# Mutations in a nanobody directed against the UPF0235 protein DCP08_01255

The target was the UPF0235 protein DCP08_01255 from Chloroflexota, or possibly a single domain of it. The site comprised two helical segments, the edge of a β-sheet and adjoining loops.

Target sequence: MSEEATGLAIQEKDGSLTFPVRVVPRAKKNEIVGVEGGALRVRITAPPIRGKANEALVEFLAQALGVRKRQVEIVRGQRVRNKTIRVRGLSEKEARKRFGNFTTS

Starting nanobody (VHH) sequence: EVQLVESGGGLVKPGGSLRLSCAASGFTSSIYRQFWFRQAPGKEREFVSAINHDGSTTYADSVKGRFTISRDNAKNSLYLQMNSLRAEDTAVYYCVTFALSGGRITQYWGQGTLVTVSS

Backbone model:
């Protein structure tokens, strides 16, 4: 069953948030381009080699959300474009407020 | 058509000061978050400073107390005041802007301005 197409699928557990991300590497610019199938669609300029795209994704999301880099990690999908991201130290209420600035149509 | 143009780089002695500027043009969207990054020869790009939408600022530990980020919204300009410069501050400095338009959040980079700190 696919995620609903209406919004980002955020799950809150034990003081952290998780949500799916789909990454397109080798893009012209780093950008958040929307939500599809519950996943945040992100374009990253870094090539998908030796973890460079993963490092760039983590840094980009931390900057976009206004949190420290160490608060953002990839918990699933390290080697594929469909990833699960965890953000620590950010409430779901605050994240939805910040996602309203970044992630909605 | 979005352009970020840095200026104010140059050669300065250790202990000296420089003020970098970044002029933003071509934006038809909200500027949300802005940064200075730098890249020394042969090294990876590193974070220097950020200024958030609400005006709050952050700094890399290596520059705290010496560098000050600021913004002039009327002039659409970002600044970095650099005091007590050290040889390790030598780098190309980049202005970075996140802009929100049409549900997209896009990161833009300037071309950089060179700062050389040499005794």
């Amino acid at each position: 069953m696919s995620e609903e197409a209406t919004g980002l699928a955020i799950q809150e557990k034990d003081g952290s948030l998780t949500f799916p991300v789909r990454v397109v590497p080798r893009a012209k610019k780093n950008e958040i381009v929307g939500v599809e199938g519950g996943a945040l669609r992100v374009r990253i300029t870094a090539p998908p080699i030796r973890g460079k795209a993963n490092e760039a994704l983590v840094e980009f999301l931390a900057q976009a959300l206004g949190v420290r880099k160490r608060q953002v990690e990839i918990v699933r999908g390290q080697r594929v474009r469909n990833k699960t991201i965890r953000v620590r130290g950010l409430s779901e209420k605050e994240a939805r407020k910040r996602f309203g600035n970044f992630t909605t149509s | 058509e979005v352009q970020l143009v840095e200026s104010g780089g140059g050669l300065v002695k250790p202990g000296g000061s420089l003020r970098l500027s970044c002029a933003a043009s071509g934006f038809t969207s909200s500027i949300y978050r802005q940064f200075w990054f730098r890249q020394a020869p042969g090294k990876e790009r590193e974070f220097v400073s950020a200024i958030n939408h609400d005006g709050s600022t952050t700094y890399a530990d290596s520059v705290k107390g010496r560098f000050t980020i600021s913004r002039d919204n009327a002039k659409n300009s970002l600044y970095l005041q650099m005091n007590s410069l050290r040889a390790e501050d030598t780098a190309v400095y980049y202005c970075v802007t996140f802009a929100l338009s049409g549900g997209r959040i896009t990161q833009y980079w300037g071309q950089g301005t060179l700062v050389t700190v040499s005794s």

All structures and outcomes described here were predicted by a model, and none was measured experimentally. Residues are numbered sequentially along each chain, without an antibody numbering scheme. Each step mutated the best binder so far, termed the template, and was compared with it.

## Step 1: R33T and Y108W

R33T with Y108W was predicted to bind far worse. In the template, Arg33 in CDR1 hydrogen-bonded to the backbone of target Gln63, and Tyr108 in CDR3 lay against target Lys29. The variant could not be placed reliably on the target, and the effects of its mutations could not be separated.

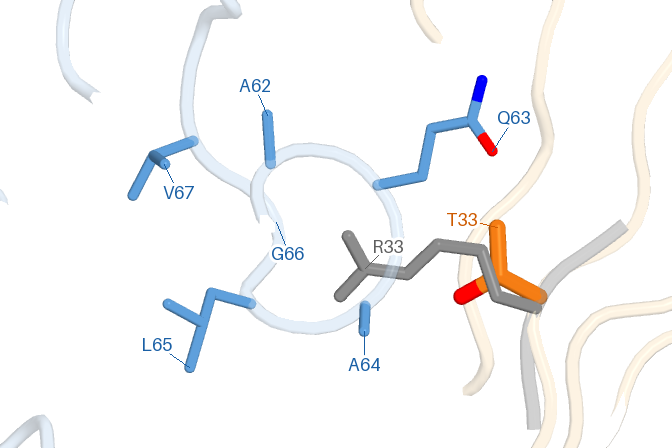
R33T near target Gln63 and Ala64, overlaid on the template's pose, with the old side chain gray, the new one orange and target residues blue. The close-ups each come from a single predicted structure, whose polar contacts are dashed; the description keeps to bonds found in a majority of the models.

## Step 2: R33L and L100F

With R33L and L100F, predicted affinity fell sharply. Leucine could not reproduce the hydrogen bond from binder Arg33, whereas Leu100 in CDR3 had only grazed target Asn101. No dependable pose emerged to show the new contacts.

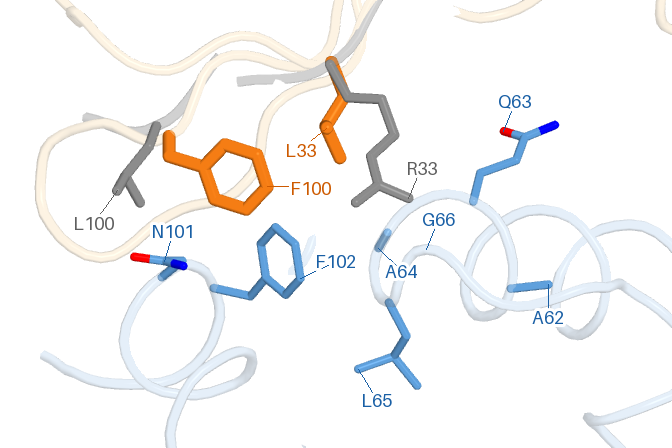
R33L and L100F near target Gln63, Asn101 and Phe102, overlaid on the template's pose.

## Step 3: R33L

R33L alone was predicted to be severely damaging. The binding mode again became uncertain, so L100F was not needed for the preceding loss. Position 33 probably required a donor able to reach the backbone of target Gln63: leucine has none, and threonine may have been too short.

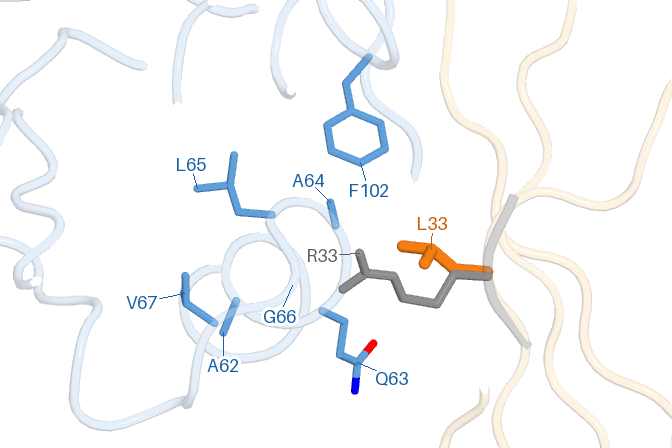
R33L near target Gln63, Ala64 and Gly66, superposed on the template's pose.

## Step 4: I105L

I105L was predicted to bind better and became the template. Ile105 in CDR3 had shared a backbone hydrogen bond with target Ile32 and rested against target Phe102. Leucine kept both contacts and also packed against Ile32. Moving the branch point one carbon outward apparently suited this hydrophobic patch.

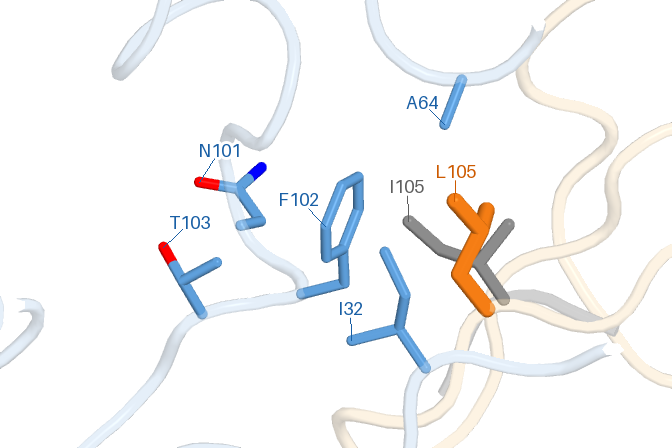
I105L among target Ile32, Ala64 and Phe102.

## Step 5: R33K

R33K was predicted to be tolerated without benefit and was not retained. In this template, Arg33 hydrogen-bonded to the backbones of target Gln63 and Ala64. Lysine kept only the Gln63 bond, suggesting that this one was sufficient.

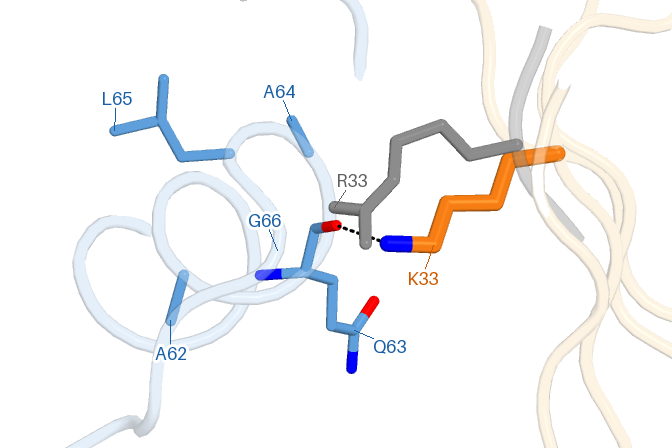
R33K beside target Gln63 and Ala64.

## Step 6: G103S and L105W

G103S with L105W was predicted to bind much more weakly. Binder Trp105 preserved the backbone bond to target Ile32 and the contact with target Phe102, but stopped packing against Ile32. Binder Phe98 also lost its contact with target Gln63. Position 103 in CDR3 only skimmed the target as either residue. Crowding by the indole was plausible, although neither mutation was isolated here.

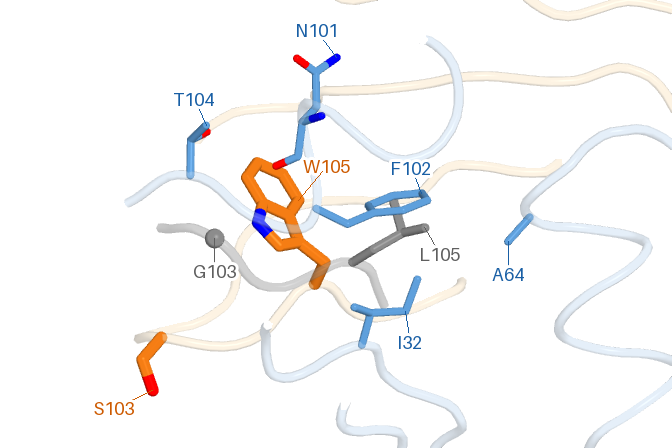
L105W and G103S with target Ile32, Ala64 and Phe102.

## Step 7: T106Y

After T106Y, the modelled interface deteriorated greatly. Thr106 in CDR3 had lain against target Lys29 and Glu31 and hydrogen-bonded to the glutamate. The variant gave no trustworthy pose, perhaps because the long phenolic side chain could not fit where threonine had placed its hydroxyl.

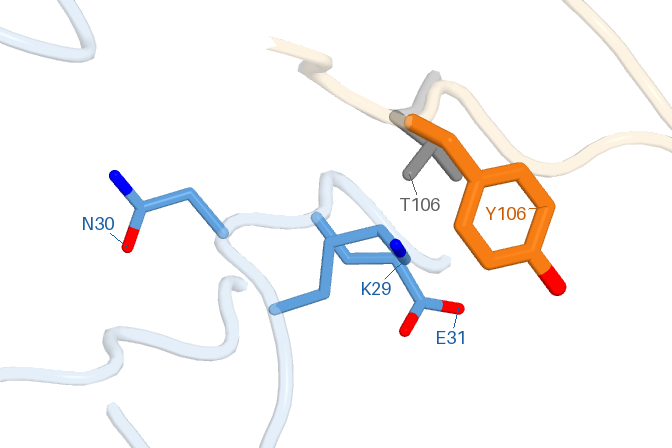
T106Y beside target Lys29, Asn30 and Glu31.

## Step 8: F98L

Predicted affinity rose with F98L, which was carried forward. Leu98 in CDR3 covered the same target helix residues as phenylalanine had: Phe60, Gln63 and Ala64. Binder Leu105 now also reached target Ala64, so the smaller side chain may have let the loop settle closer while staying hydrophobic.

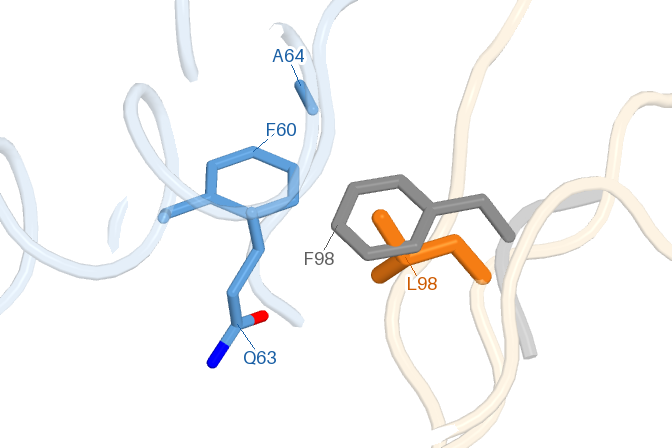
F98L against target Phe60, Gln63 and Ala64.

## Step 9: R33N and N52Y

R33N with N52Y was predicted to bind more tightly, and both entered the template. By this stage binder Arg33 only brushed target residues Gln63 to Gly66, and Asn33 restored the hydrogen bond to the Gln63 backbone. In CDR2, Asn52 had lacked a stable contact, whereas Tyr52 lay on target Gly66, where the absence of a side chain leaves the backbone accessible. Either mutation, or both, could have supplied the gain.

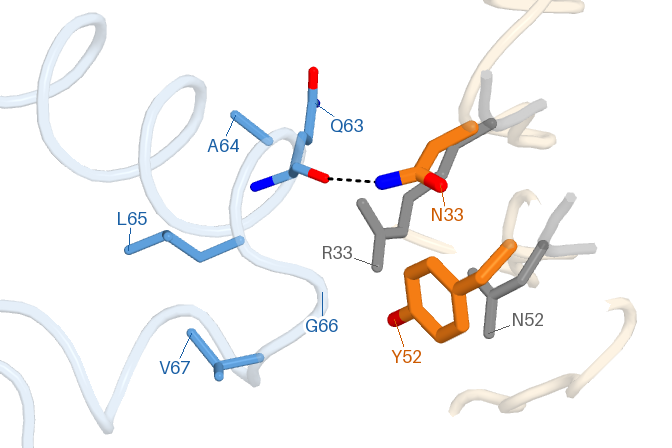
R33N and N52Y near target Gln63 and Gly66.

## Step 10: Y52D

Y52D was predicted to bind worse. Aspartate lost the tyrosine's contact with target Gly66 and formed no lasting replacement. This suggested that packing from binder position 52 contributed, and that a short, charged side chain could not provide it.

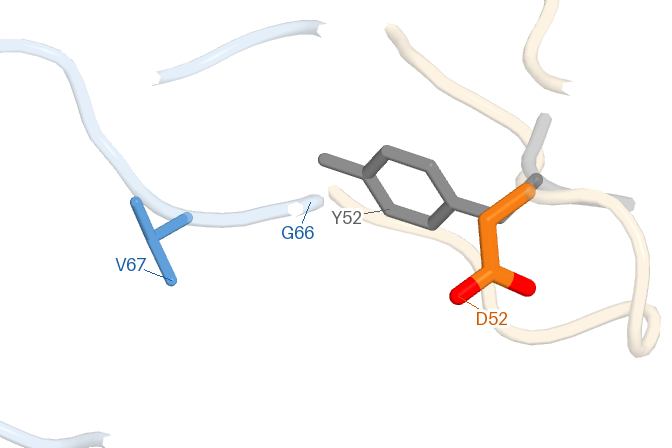
Y52D near target Gly66 and Val67.

## Step 11: Y32N and F35P

Together, Y32N and F35P lowered predicted affinity steeply. Tyr32 in CDR1 had hydrogen-bonded to target Asn101 and packed against both it and Phe102; asparagine instead bonded to the backbone of target Arg98. Binder Pro35 still touched target Gln63, but Leu105 lost contact with target Ala64. Both the removal of aromatic surface and distortion of the binder's strand by proline were possible causes.

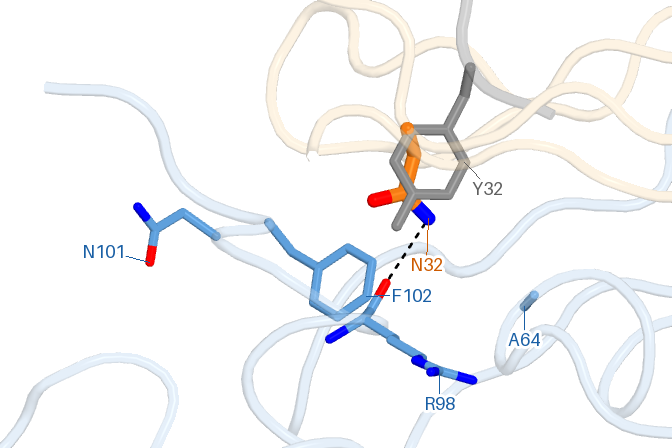
Y32N near target Arg98, Asn101 and Phe102.

## Step 12: Y52L and T106H

Y52L with T106H left predicted affinity essentially unchanged, and the template was kept. Binder Leu52 still covered target Gly66, while His106 reproduced threonine's packing against target Lys29 and Glu31 and its hydrogen bond to Glu31. Unless opposing effects cancelled, position 52 did not need a ring, and position 106 accepted a polar ring smaller than tyrosine's.

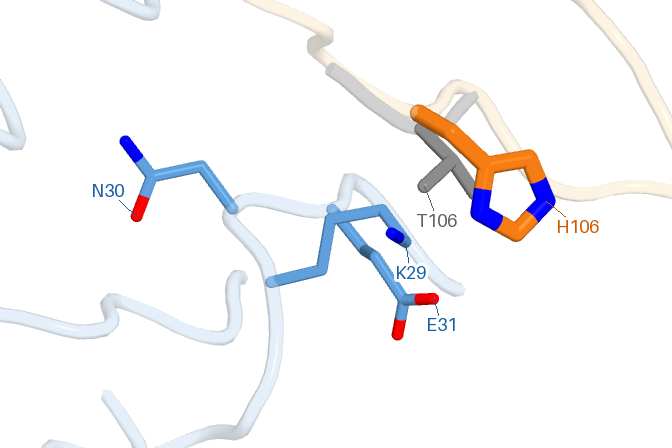
T106H beside target Lys29, Asn30 and Glu31.

## Step 13: L98N

L98N was predicted to be highly damaging. Binder Leu98 had packed against target Phe60, Gln63 and Ala64, but asparagine made only marginal contact with the last two. The side chains are similar in size, so the loss probably reflected a polar amide on a largely nonpolar surface.

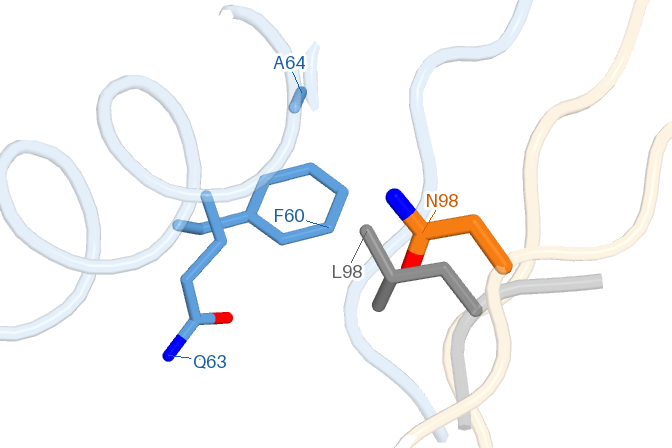
L98N facing target Phe60, Gln63 and Ala64.

## Step 14: L105W

On its own, L105W was predicted to bind far more weakly. Tryptophan kept the backbone bond to target Ile32 and packed against Ile32 and Phe102, but no longer against Ala64. Binder Tyr32 and Asn33 also lost their hydrogen bonds to target Asn101 and Gln63, respectively. The bulky indole may therefore have displaced CDR1, and it was harmful without G103S.

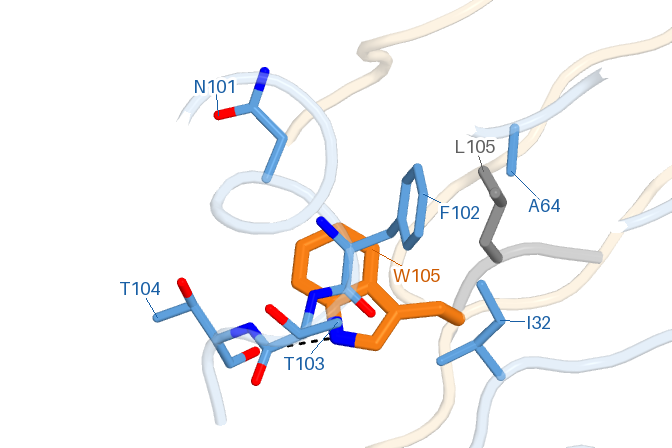
L105W among target Ile32, Ala64, Asn101 and Phe102.

## Step 15: L100M

L100M was predicted to be neutral and was not adopted. Binder Leu100 now rested on target Phe102, and methionine extended this contact to target Asn101. The extra reach brought no evident benefit, suggesting that either nonpolar side chain sufficed.

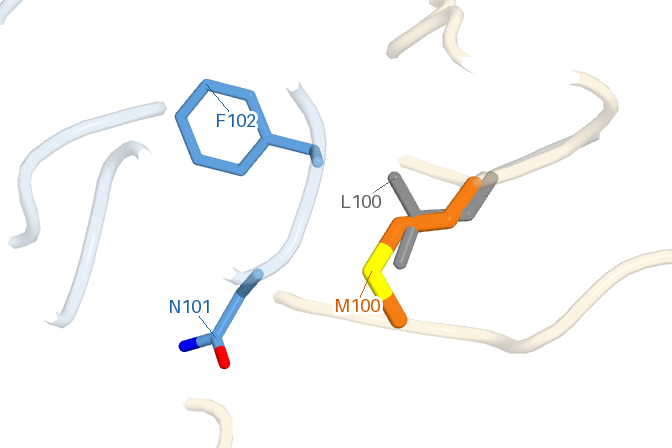
L100M beside target Asn101 and Phe102.

## Step 16: F35N and Y108W

With F35N and Y108W, the modelled interface deteriorated severely. Binder Asn35 scarcely reached target Gln63, against which phenylalanine had packed, while Trp108 maintained the contact with target Lys29. Binder Tyr32 also lost its interactions with target Asn101 and Phe102. These changes pointed toward position 35, but neither mutation was examined alone.

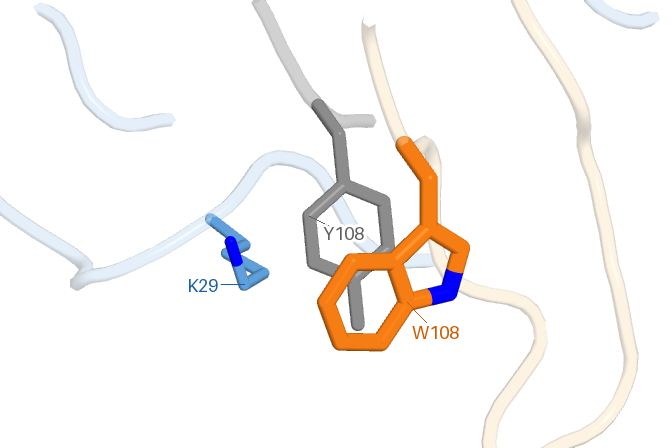
Y108W beside target Lys29.

## Step 17: Q107Y

Q107Y caused a large fall in predicted affinity. Gln107 in CDR3 had paired with the backbone of target Asn30, made further hydrogen bonds to Asn30 and Gln63, and packed against Asn30 and Phe60. No convincing complex was obtained with tyrosine, whose rigid ring probably could not replace an amide bridging the target's loop and helix.

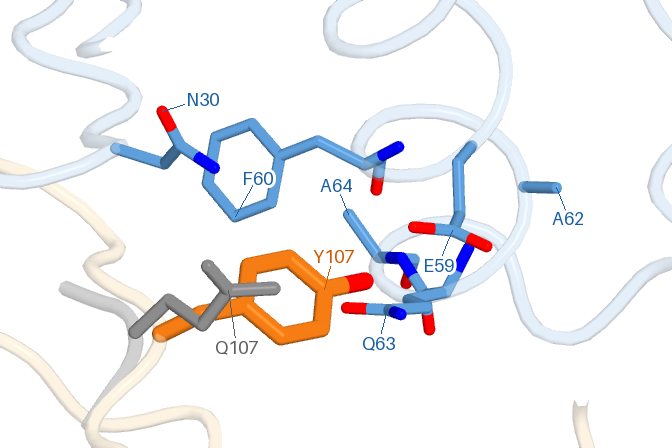
Q107Y near target Asn30, Phe60 and Gln63, overlaid on the template's pose.

## Step 18: Y32N and R104K

Y32N with R104K was predicted to bind more weakly. Binder Asn32 gave up tyrosine's interactions with target Asn101 and Phe102 and made no persistent contact. In CDR3, Lys104 retained arginine's salt bridge to target Glu31, its contact with Val33 and its proximity to the like-charged Arg43, but not its packing against Glu31. The larger contact loss made Y32N the likelier cause, without excluding R104K.

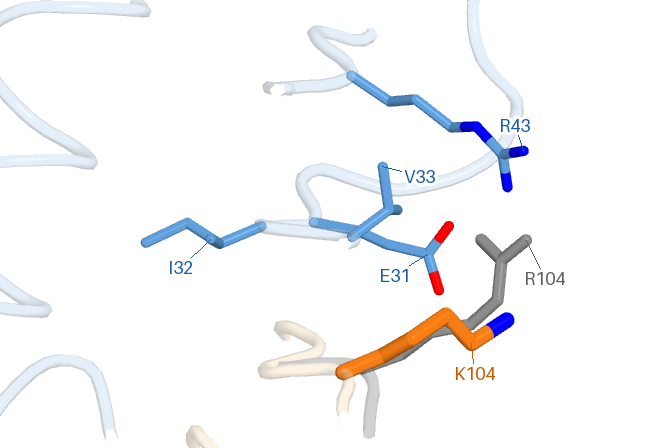
R104K near target Glu31, Val33 and Arg43.

## Step 19: H53S and Q107S

H53S with Q107S was predicted to bind much worse. Binder Ser107 kept the backbone pairing with target Asn30 and the contact with Phe60, but lost the other hydrogen bonds to Asn30 and Gln63 and the packing against Asn30. In CDR2, position 53 lost only a glancing contact with target Asn101, and Tyr52 gained a hydrogen bond to the backbone of target Gly66. The shortened side chain at 107 seemed the more probable cause, although it was not isolated.

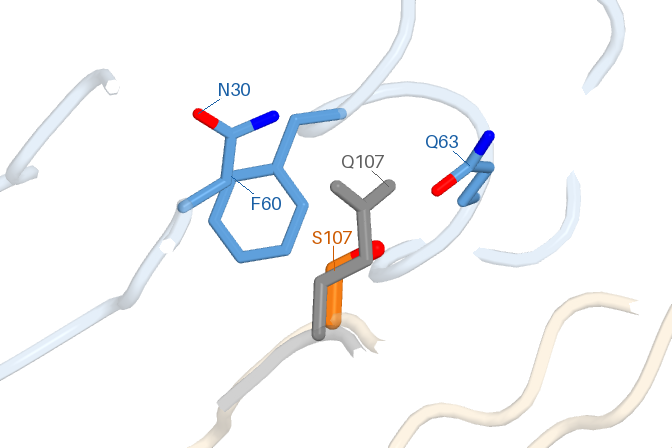
Q107S near target Asn30, Phe60 and Gln63.

## The design carrying R33N, N52Y, F98L and I105L

The best design overall was the template established in step 9, which was predicted to bind far better than the starting nanobody. Its interface was modelled with confidence.

Final sequence: EVQLVESGGGLVKPGGSLRLSCAASGFTSSIYNQFWFRQAPGKEREFVSAIYHDGSTTYADSVKGRFTISRDNAKNSLYLQMNSLRAEDTAVYYCVTLALSGGRLTQYWGQGTLVTVSS

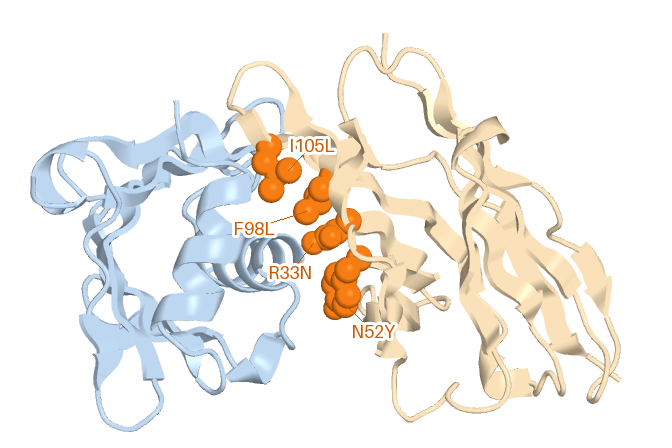
The final complex, with the target pale blue, the binder pale orange and side chains differing from the start as orange spheres.

## What the predictions favored

CDR3 carried most of the modelled interface, with the backbones of binder residues 105 and 107 paired to target Ile32 and Asn30. The predictions favored leucine at binder positions 98 and 105, facing the hydrophobic surface of target Ile32, Phe60, Ala64 and Phe102. They also favored glutamine at 107, linking target Asn30 and Gln63, and a compact hydrogen-bond donor at 106 for target Glu31. That glutamate also formed a salt bridge with either basic residue tried at binder position 104.

Elsewhere in the binder, the preferred pattern was tyrosine at 32 against target Asn101 and Phe102, a donor at 33 able to reach the target Gln63 backbone, phenylalanine at 35 against Gln63, and tyrosine or possibly leucine at 52 over target Gly66.

Single mutations argued against leucine at 33, aspartate at 52, asparagine at 98, tryptophan at 105 and tyrosine at 106 or 107. The case against removing the rings at 32 and 35 rested on paired mutations and was less certain. Overall, the predictions favored medium-sized nonpolar side chains at the center of the site, with well-placed hydrogen-bond donors around them and no added bulk at binder positions 105 to 107.